Student: The target is a DNA-binding protein from Thermoproteaceae: MTLRYIAEGRLVGGRCTRCGGAFFPYSPICIHCGGEARPEEVPRSGVVLSYSVVHVSNGRFKTPYTVAIAKFGDFQLPGYVKEGPVDIGDEVVWEVGELEGDRWYYFRRLR

The starting binder is a nanobody: DVQLVESGGGLVQPGGSLRLSCAASESISSFNFMAWYRQGPGEQRELVAVIIDEGTEVYADSVKGRFTISRDNAKNMVYLLMSNLRPEDTAVYYCNRMAFGPWGQGTQVTVSS

A model of the two together, with the target as the first chain:
């Protein structure tokens, strides 16, 4: 399910019709309470909650690069930050595109 | 279809430590992200820690400095080492491939004075 949405350039989470809770990725069964959930688009912009800067890697990405946990509305998800740096509280947007040869999502700092 | 089985939970006193394990039914070496989540009583499931395929870790602020996520791709295992546990860490802990498969049953951690 989530891979299909990402292939279409979308990030889609779930919103429970019973408890109102949000979660990422979408599942028809709410991970919080087991109720029925409907798909909900993840808002485009969000805020960085936490990050790590990678200074040494196996060569997959140009170093240094950043991995962040960000909150987009009620949805929380991790991602690579394509054009860093970022700090906690910075606004980011998610994008779907080519990430080291794979179609995937990443974050970009606004500014 | 990756199946994930969490284990290692239990009852522990405040200040104690536990190591959680997550066994995957197939190779995890191609998975970019592996993560631990938790769900406390009456709460929503929240992301706790993330590890990427190169081994870099990102933590929720509430556990930073106390929890360590790790992965062993050769054994198809993900771990969460929890130290200096507090009552608010009481939850069912789940591992997941960040959206790409069914959830396991989780493992209960109870921190009680």

How does it sit?

Tutor: Every structure and binding effect here is computed, not measured. Numbering is sequential along each chain, not an antibody scheme. The binder's CDR2 runs along a target strand, with backbone hydrogen bonds to the target's Ser50 and Ser52. Binder Phe33 covers target Pro78 to Tyr80, CDR3 reaches target Leu3 and Trp104, and the framework holds target Ile31 and His32.

Student: How does predicted binding shift, if at all, with the binder replacement V58I?

Tutor: It shifts sharply downward. Binder Val58 nestles among target Ser50, Tyr51, Val67 and Ile69. With isoleucine, no reliable pose emerges, suggesting little room for an extra carbon.

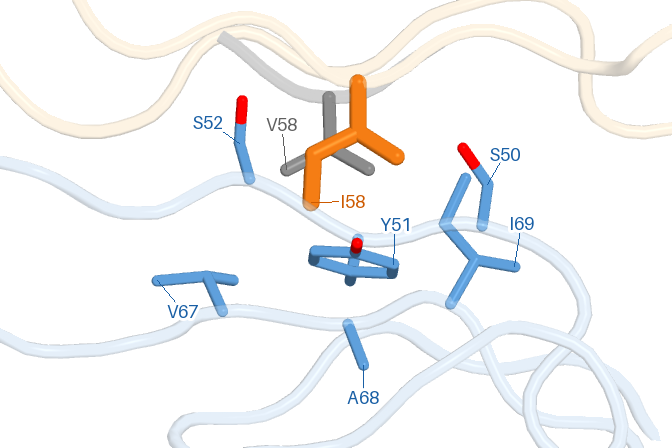
V58I beside target Tyr51, Val67 and Ile69, with the old side chain gray, the new orange and target residues blue. Only one of the repeated predictions is pictured each time, with dashes for its possible hydrogen bonds; only those that persist from model to model count as bonds in the text.

Student: Does the E57M, V58P variant bind less well than the parent, our best design so far?

Tutor: Yes, far less well in the prediction, with no dependable pose. Binder Glu57 normally makes the backbone bond to target Ser52. Proline next door may distort that pairing, though the replacements can't be separated.

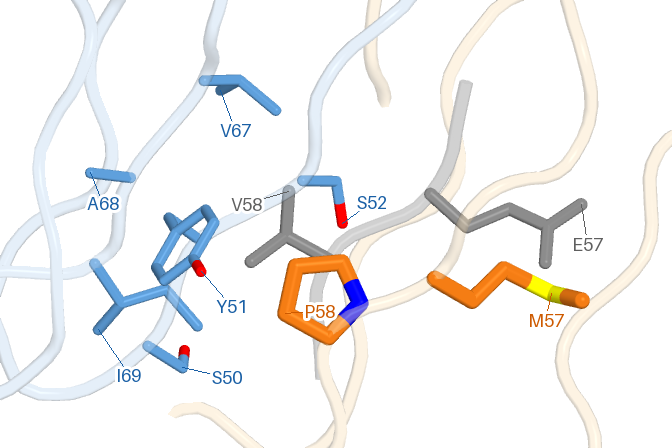
E57M and V58P near target Ser50, Ser52 and Val67.

Student: Does F33W with I52L weaken or strengthen binding?

Tutor: Neither; predicted binding is about steady. The larger Trp33 keeps the target's Pro78 to Tyr80 and adds its Val67. Leu52 retains target Val67 and Tyr80 but loses Tyr65.

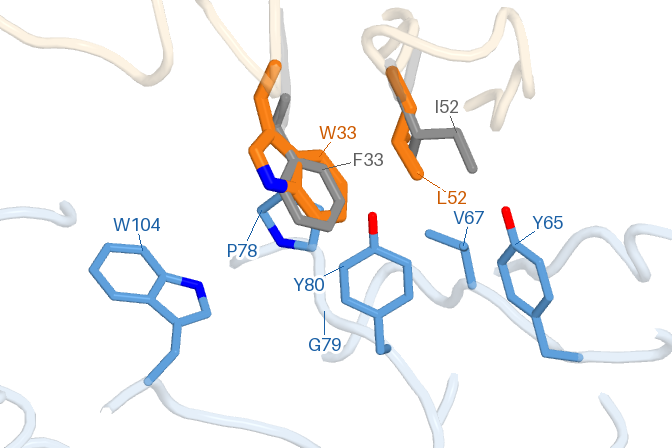
F33W and I52L near target Val67, Pro78 and Tyr80.

Student: Would F33W with I52V help or hurt?

Tutor: It is predicted to help, and this becomes the parent. Trp33 again adds target Val67, while Val52 touches only that residue, and binder Leu47 gains target Pro78. Valine thus suits this setting better than leucine, perhaps by accommodating the tryptophan, whose own contribution isn't isolated.

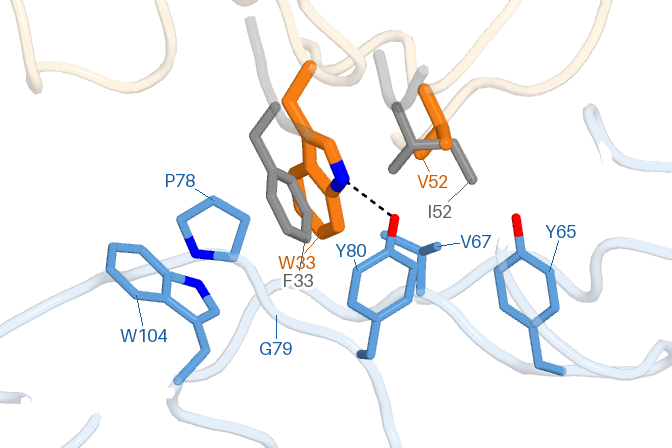
F33W and I52V near target Val67, Pro78 and Tyr80.

Student: How does binding shift with V52P and D53R?

Tutor: Downward, by prediction. Pro52 leaves target Val67 and only grazes Tyr80. Binder Asp53 had little contact, whereas Arg53 puts a positive charge near target Arg60. A new salt bridge from binder Glu54 to that arginine apparently doesn't compensate.

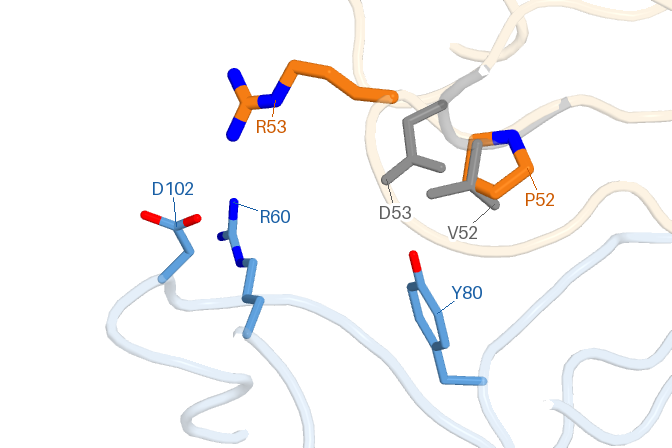
V52P and D53R near target Arg60 and Tyr80, with the old binder laid onto the new pose.

Student: Does the N32D, V58F variant bind less well than the parent?

Tutor: Yes, much less well in the model, which finds no convincing pose. Binder Asn32 normally hydrogen-bonds to target Arg60, which aspartate could plausibly do too. I suspect the bulky ring at 58, but both change together.

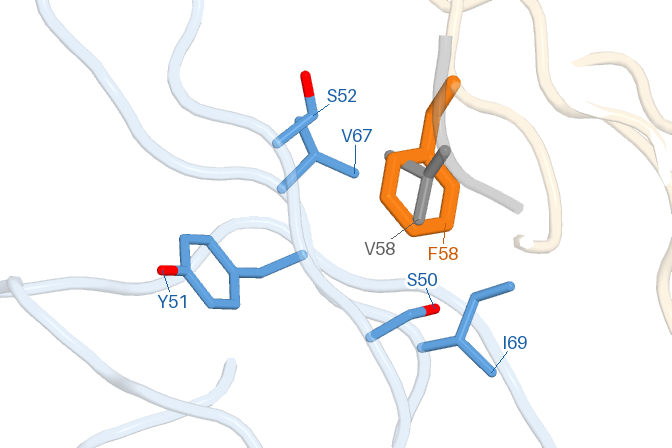
V58F beside target Tyr51, Val67 and Ile69.

Student: Does T56P weaken or strengthen binding?

Tutor: It weakens predicted binding. Both threonine and proline rest on target Val54, so the contacts don't explain it. Proline may constrain the binder's backbone just before the strand pairing.

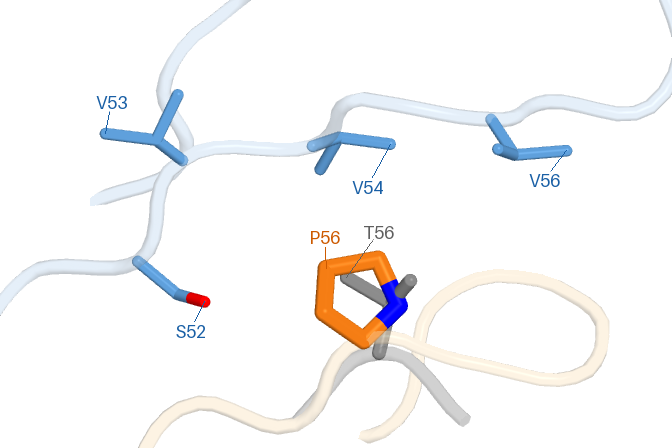
T56P near target Ser52 and Val54.

Student: Would V52P alone help or hurt?

Tutor: It is expected to hurt badly. Binder Val52 leans on target Val67, while proline keeps no lasting contact. Losing that hydrophobic packing, and perhaps the loop's shape, is the likely cost.

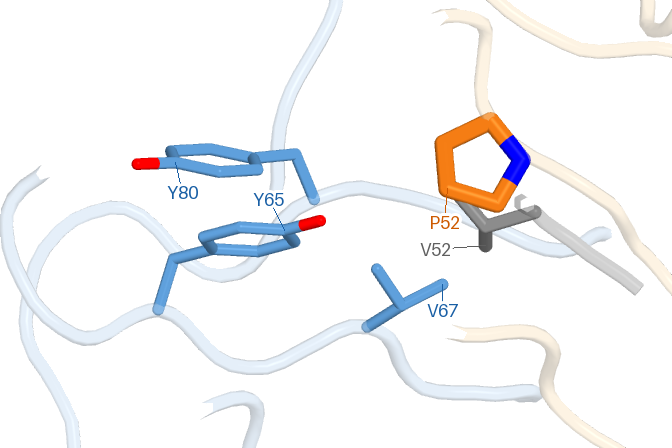
V52P near target Tyr65, Val67 and Tyr80.

Student: How does binding shift with N32Y and D53G?

Tutor: The prediction falls steeply. Tyr32 gives up the hydrogen bond to target Arg60, Gly53 loses a faint touch on target Asn58, and neither finds a stable partner. CDR3's contacts also rearrange, so the cause may not be purely local.

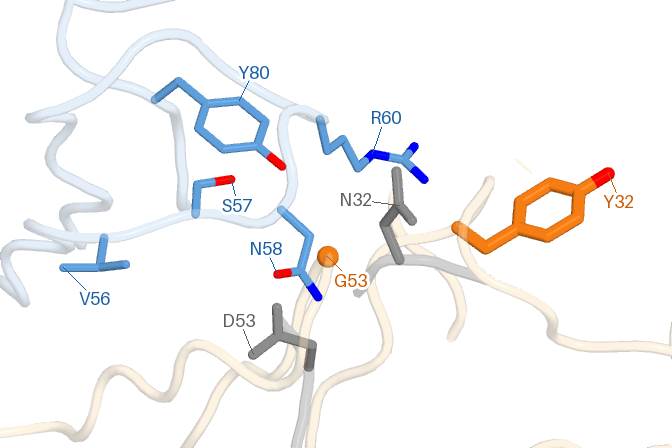
N32Y and D53G near target Asn58 and Arg60.

Student: Does the D53E, V58F variant bind less well than the parent?

Tutor: Yes, predicted binding is far poorer, with no trustworthy pose. Binder Asp53 hardly touches the target, while Val58 is closely surrounded. Both Phe58 variants lose the pose, which points toward crowding there.

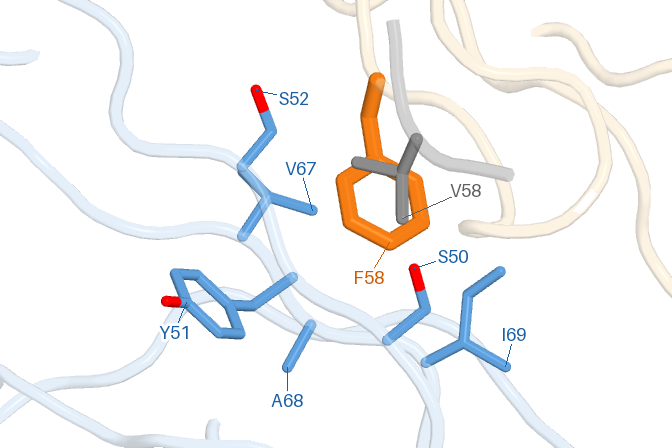
V58F among target Ser50, Tyr51, Val67 and Ile69.

Student: Does D53Q with V58I weaken or strengthen binding?

Tutor: It weakens it in the model. Gln53 gains a hydrogen bond to target Arg60, and Ile58 does fit this time, trading target Ser52 for Ala68. Those contacts don't explain the decline, but isoleucine again fails to improve on valine.

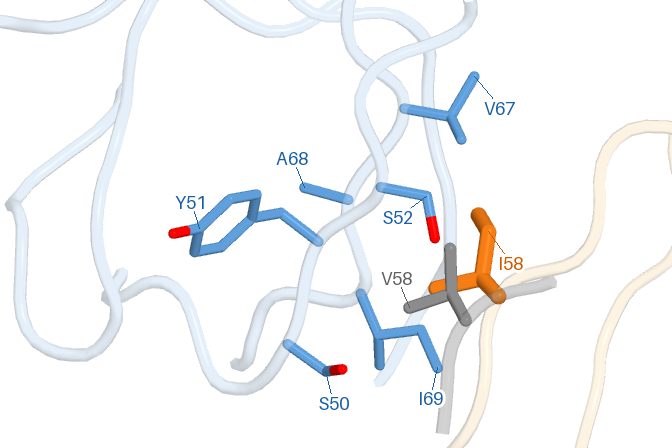
V58I beside target Ser52, Val67, Ala68 and Ile69.

Student: Would A99F help or hurt?

Tutor: It is predicted to help greatly, and joins the parent. Binder Ala99 only brushes target Phe24 and Pro25. Phenylalanine packs against both, plus target Trp104 and Tyr105, apparently filling an aromatic hollow that a methyl group leaves mostly empty.

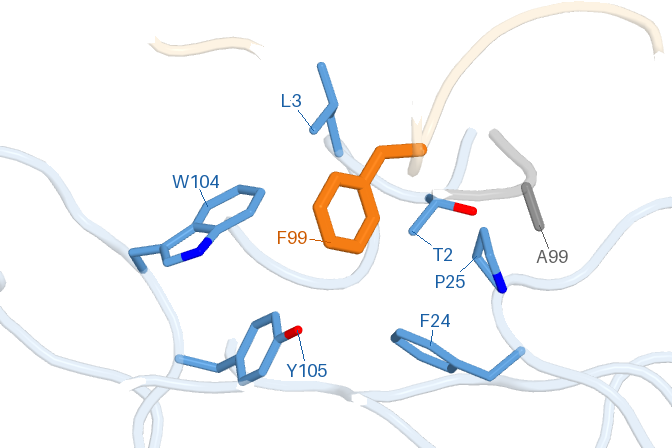
A99F among target Phe24, Pro25, Trp104 and Tyr105, with the old binder laid onto the new pose.

Student: How does binding shift with V50A and V52Y?

Tutor: Far downward, as computed. Ala50 still meets target Pro78, with less side chain to offer. Position 52 leaves target Tyr80, its contact in this parent, as tyrosine reaches target Arg60 and Phe61. Binder Trp33 loses Tyr80 too, and the framework's hold on target His32 loosens, suggesting a wider disturbance.

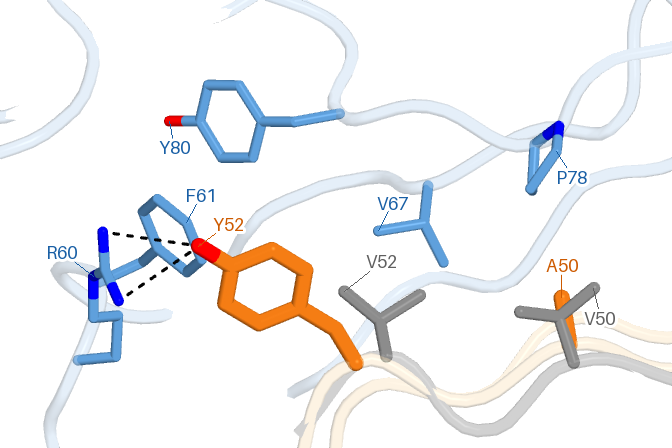
V50A and V52Y near target Arg60, Phe61, Pro78 and Tyr80.

Student: Does the V52M, E54P variant bind less well than the parent?

Tutor: No, it is predicted to bind better, and both replacements carry forward. Where Val52 touches just target Tyr80, flexible Met52 spans target Val67, Gly79 and Tyr80. Binder Glu54 scarcely meets the target, and Pro54 has no steady contact, though it may stiffen the turn. Either could contribute.

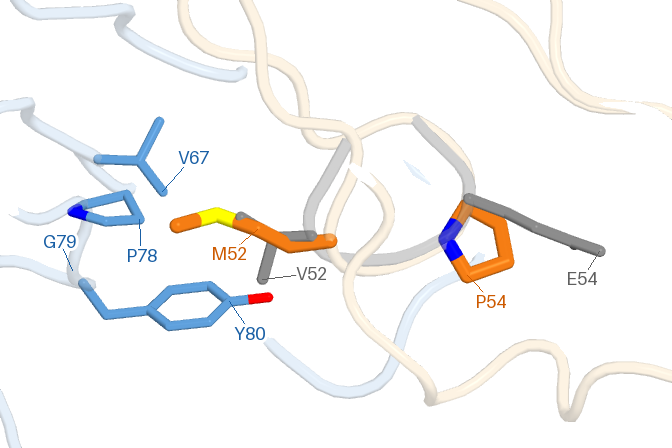
V52M and E54P near target Val67, Gly79 and Tyr80.

Student: Does P54I with T56G weaken or strengthen binding?

Tutor: Neither; the prediction hardly moves, so the parent stays. Ile54 gains packing on target Gly59 and Arg60. Gly56 gives up threonine's hydrogen bond to target Tyr65 and its packing on that residue, Val67 and Tyr80. Gain and loss may cancel.

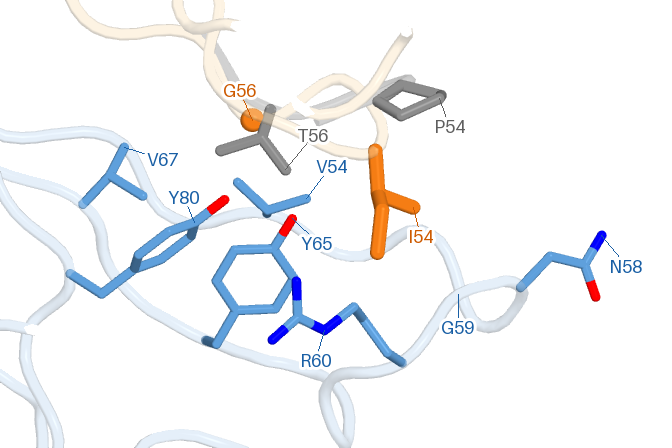
P54I and T56G near target Gly59, Arg60, Tyr65 and Tyr80.

Student: Would F99D help or hurt?

Tutor: It hurts predicted binding severely. Binder Phe99 lies against target Thr2, Phe24, Pro25, Trp104 and Tyr105, whereas aspartate merely skims Thr2 and Trp104. A small, charged group seems poorly suited to this largely hydrophobic patch.

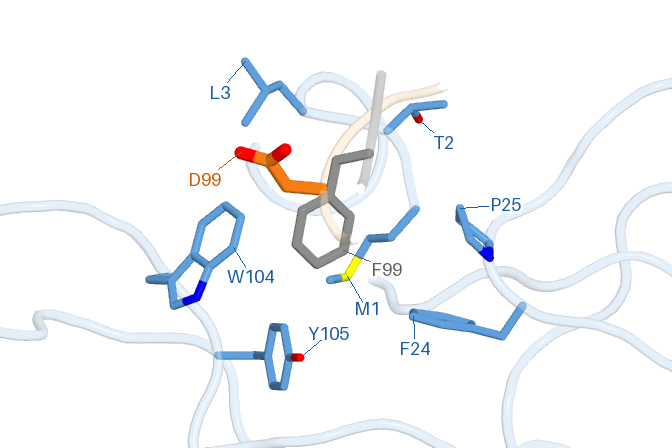
F99D near target Thr2, Phe24, Pro25, Trp104 and Tyr105.

Student: How does binding shift with V50T and E57Y?

Tutor: Strongly downward in the prediction. Thr50 still meets target Pro78 and Tyr57 keeps the backbone bond to target Ser52, so the contacts leave this unexplained. A hydroxyl in a nonpolar spot at binder position 50 is one possibility.

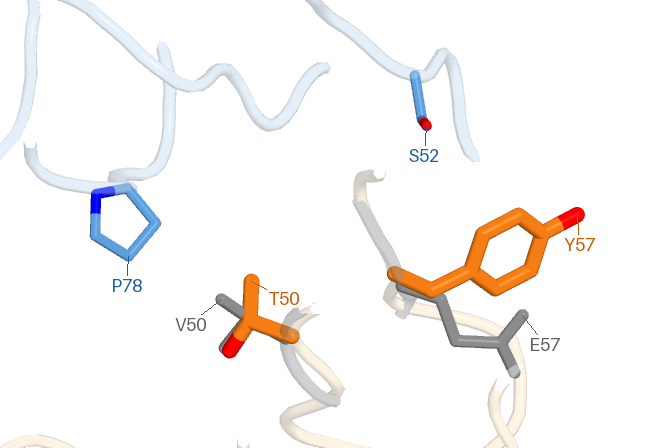
V50T and E57Y near target Pro78 and Ser52.

Student: Which design comes out best overall?

Tutor: The one carrying F33W, V52M, E54P and A99F, with a confidently modelled interface and far better predicted binding than the start: DVQLVESGGGLVQPGGSLRLSCAASESISSFNWMAWYRQGPGEQRELVAVIMDPGTEVYADSVKGRFTISRDNAKNMVYLLMSNLRPEDTAVYYCNRMFFGPWGQGTQVTVSS

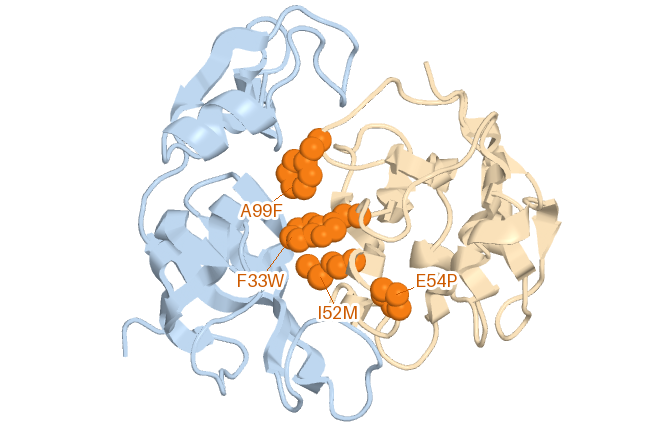
The final complex, with the target pale blue, the binder pale orange and side chains that differ from the start as orange spheres.

Student: What does this target want from a binder?

Tutor: The predictions favor hydrophobic packing beside a paired strand. The clearest gain is phenylalanine at binder position 99, against target Phe24, Pro25, Trp104 and Tyr105. Binder Trp33 and Met52 cover the surface around target Tyr80, though each arrives with another replacement. They also favor keeping binder Val58 against target Tyr51, Val67 and Ile69, and binder Val50 on target Pro78.

Around that core, the best model has backbone bonds from binder Glu57 and Tyr59 to target Ser52 and Ser50, a salt bridge from binder Asp53 to target Arg60, and framework contacts with target Ile31 and His32. Binder position 54 appears more tolerant.

The predictions disfavor aspartate at binder position 99, proline at 52 or 56, and larger residues at 58. Less certainly, since these come only in pairs, they argue against proline at 58, tyrosine at 52, arginine at 53, and replacing binder Asn32, Val50 or Glu57.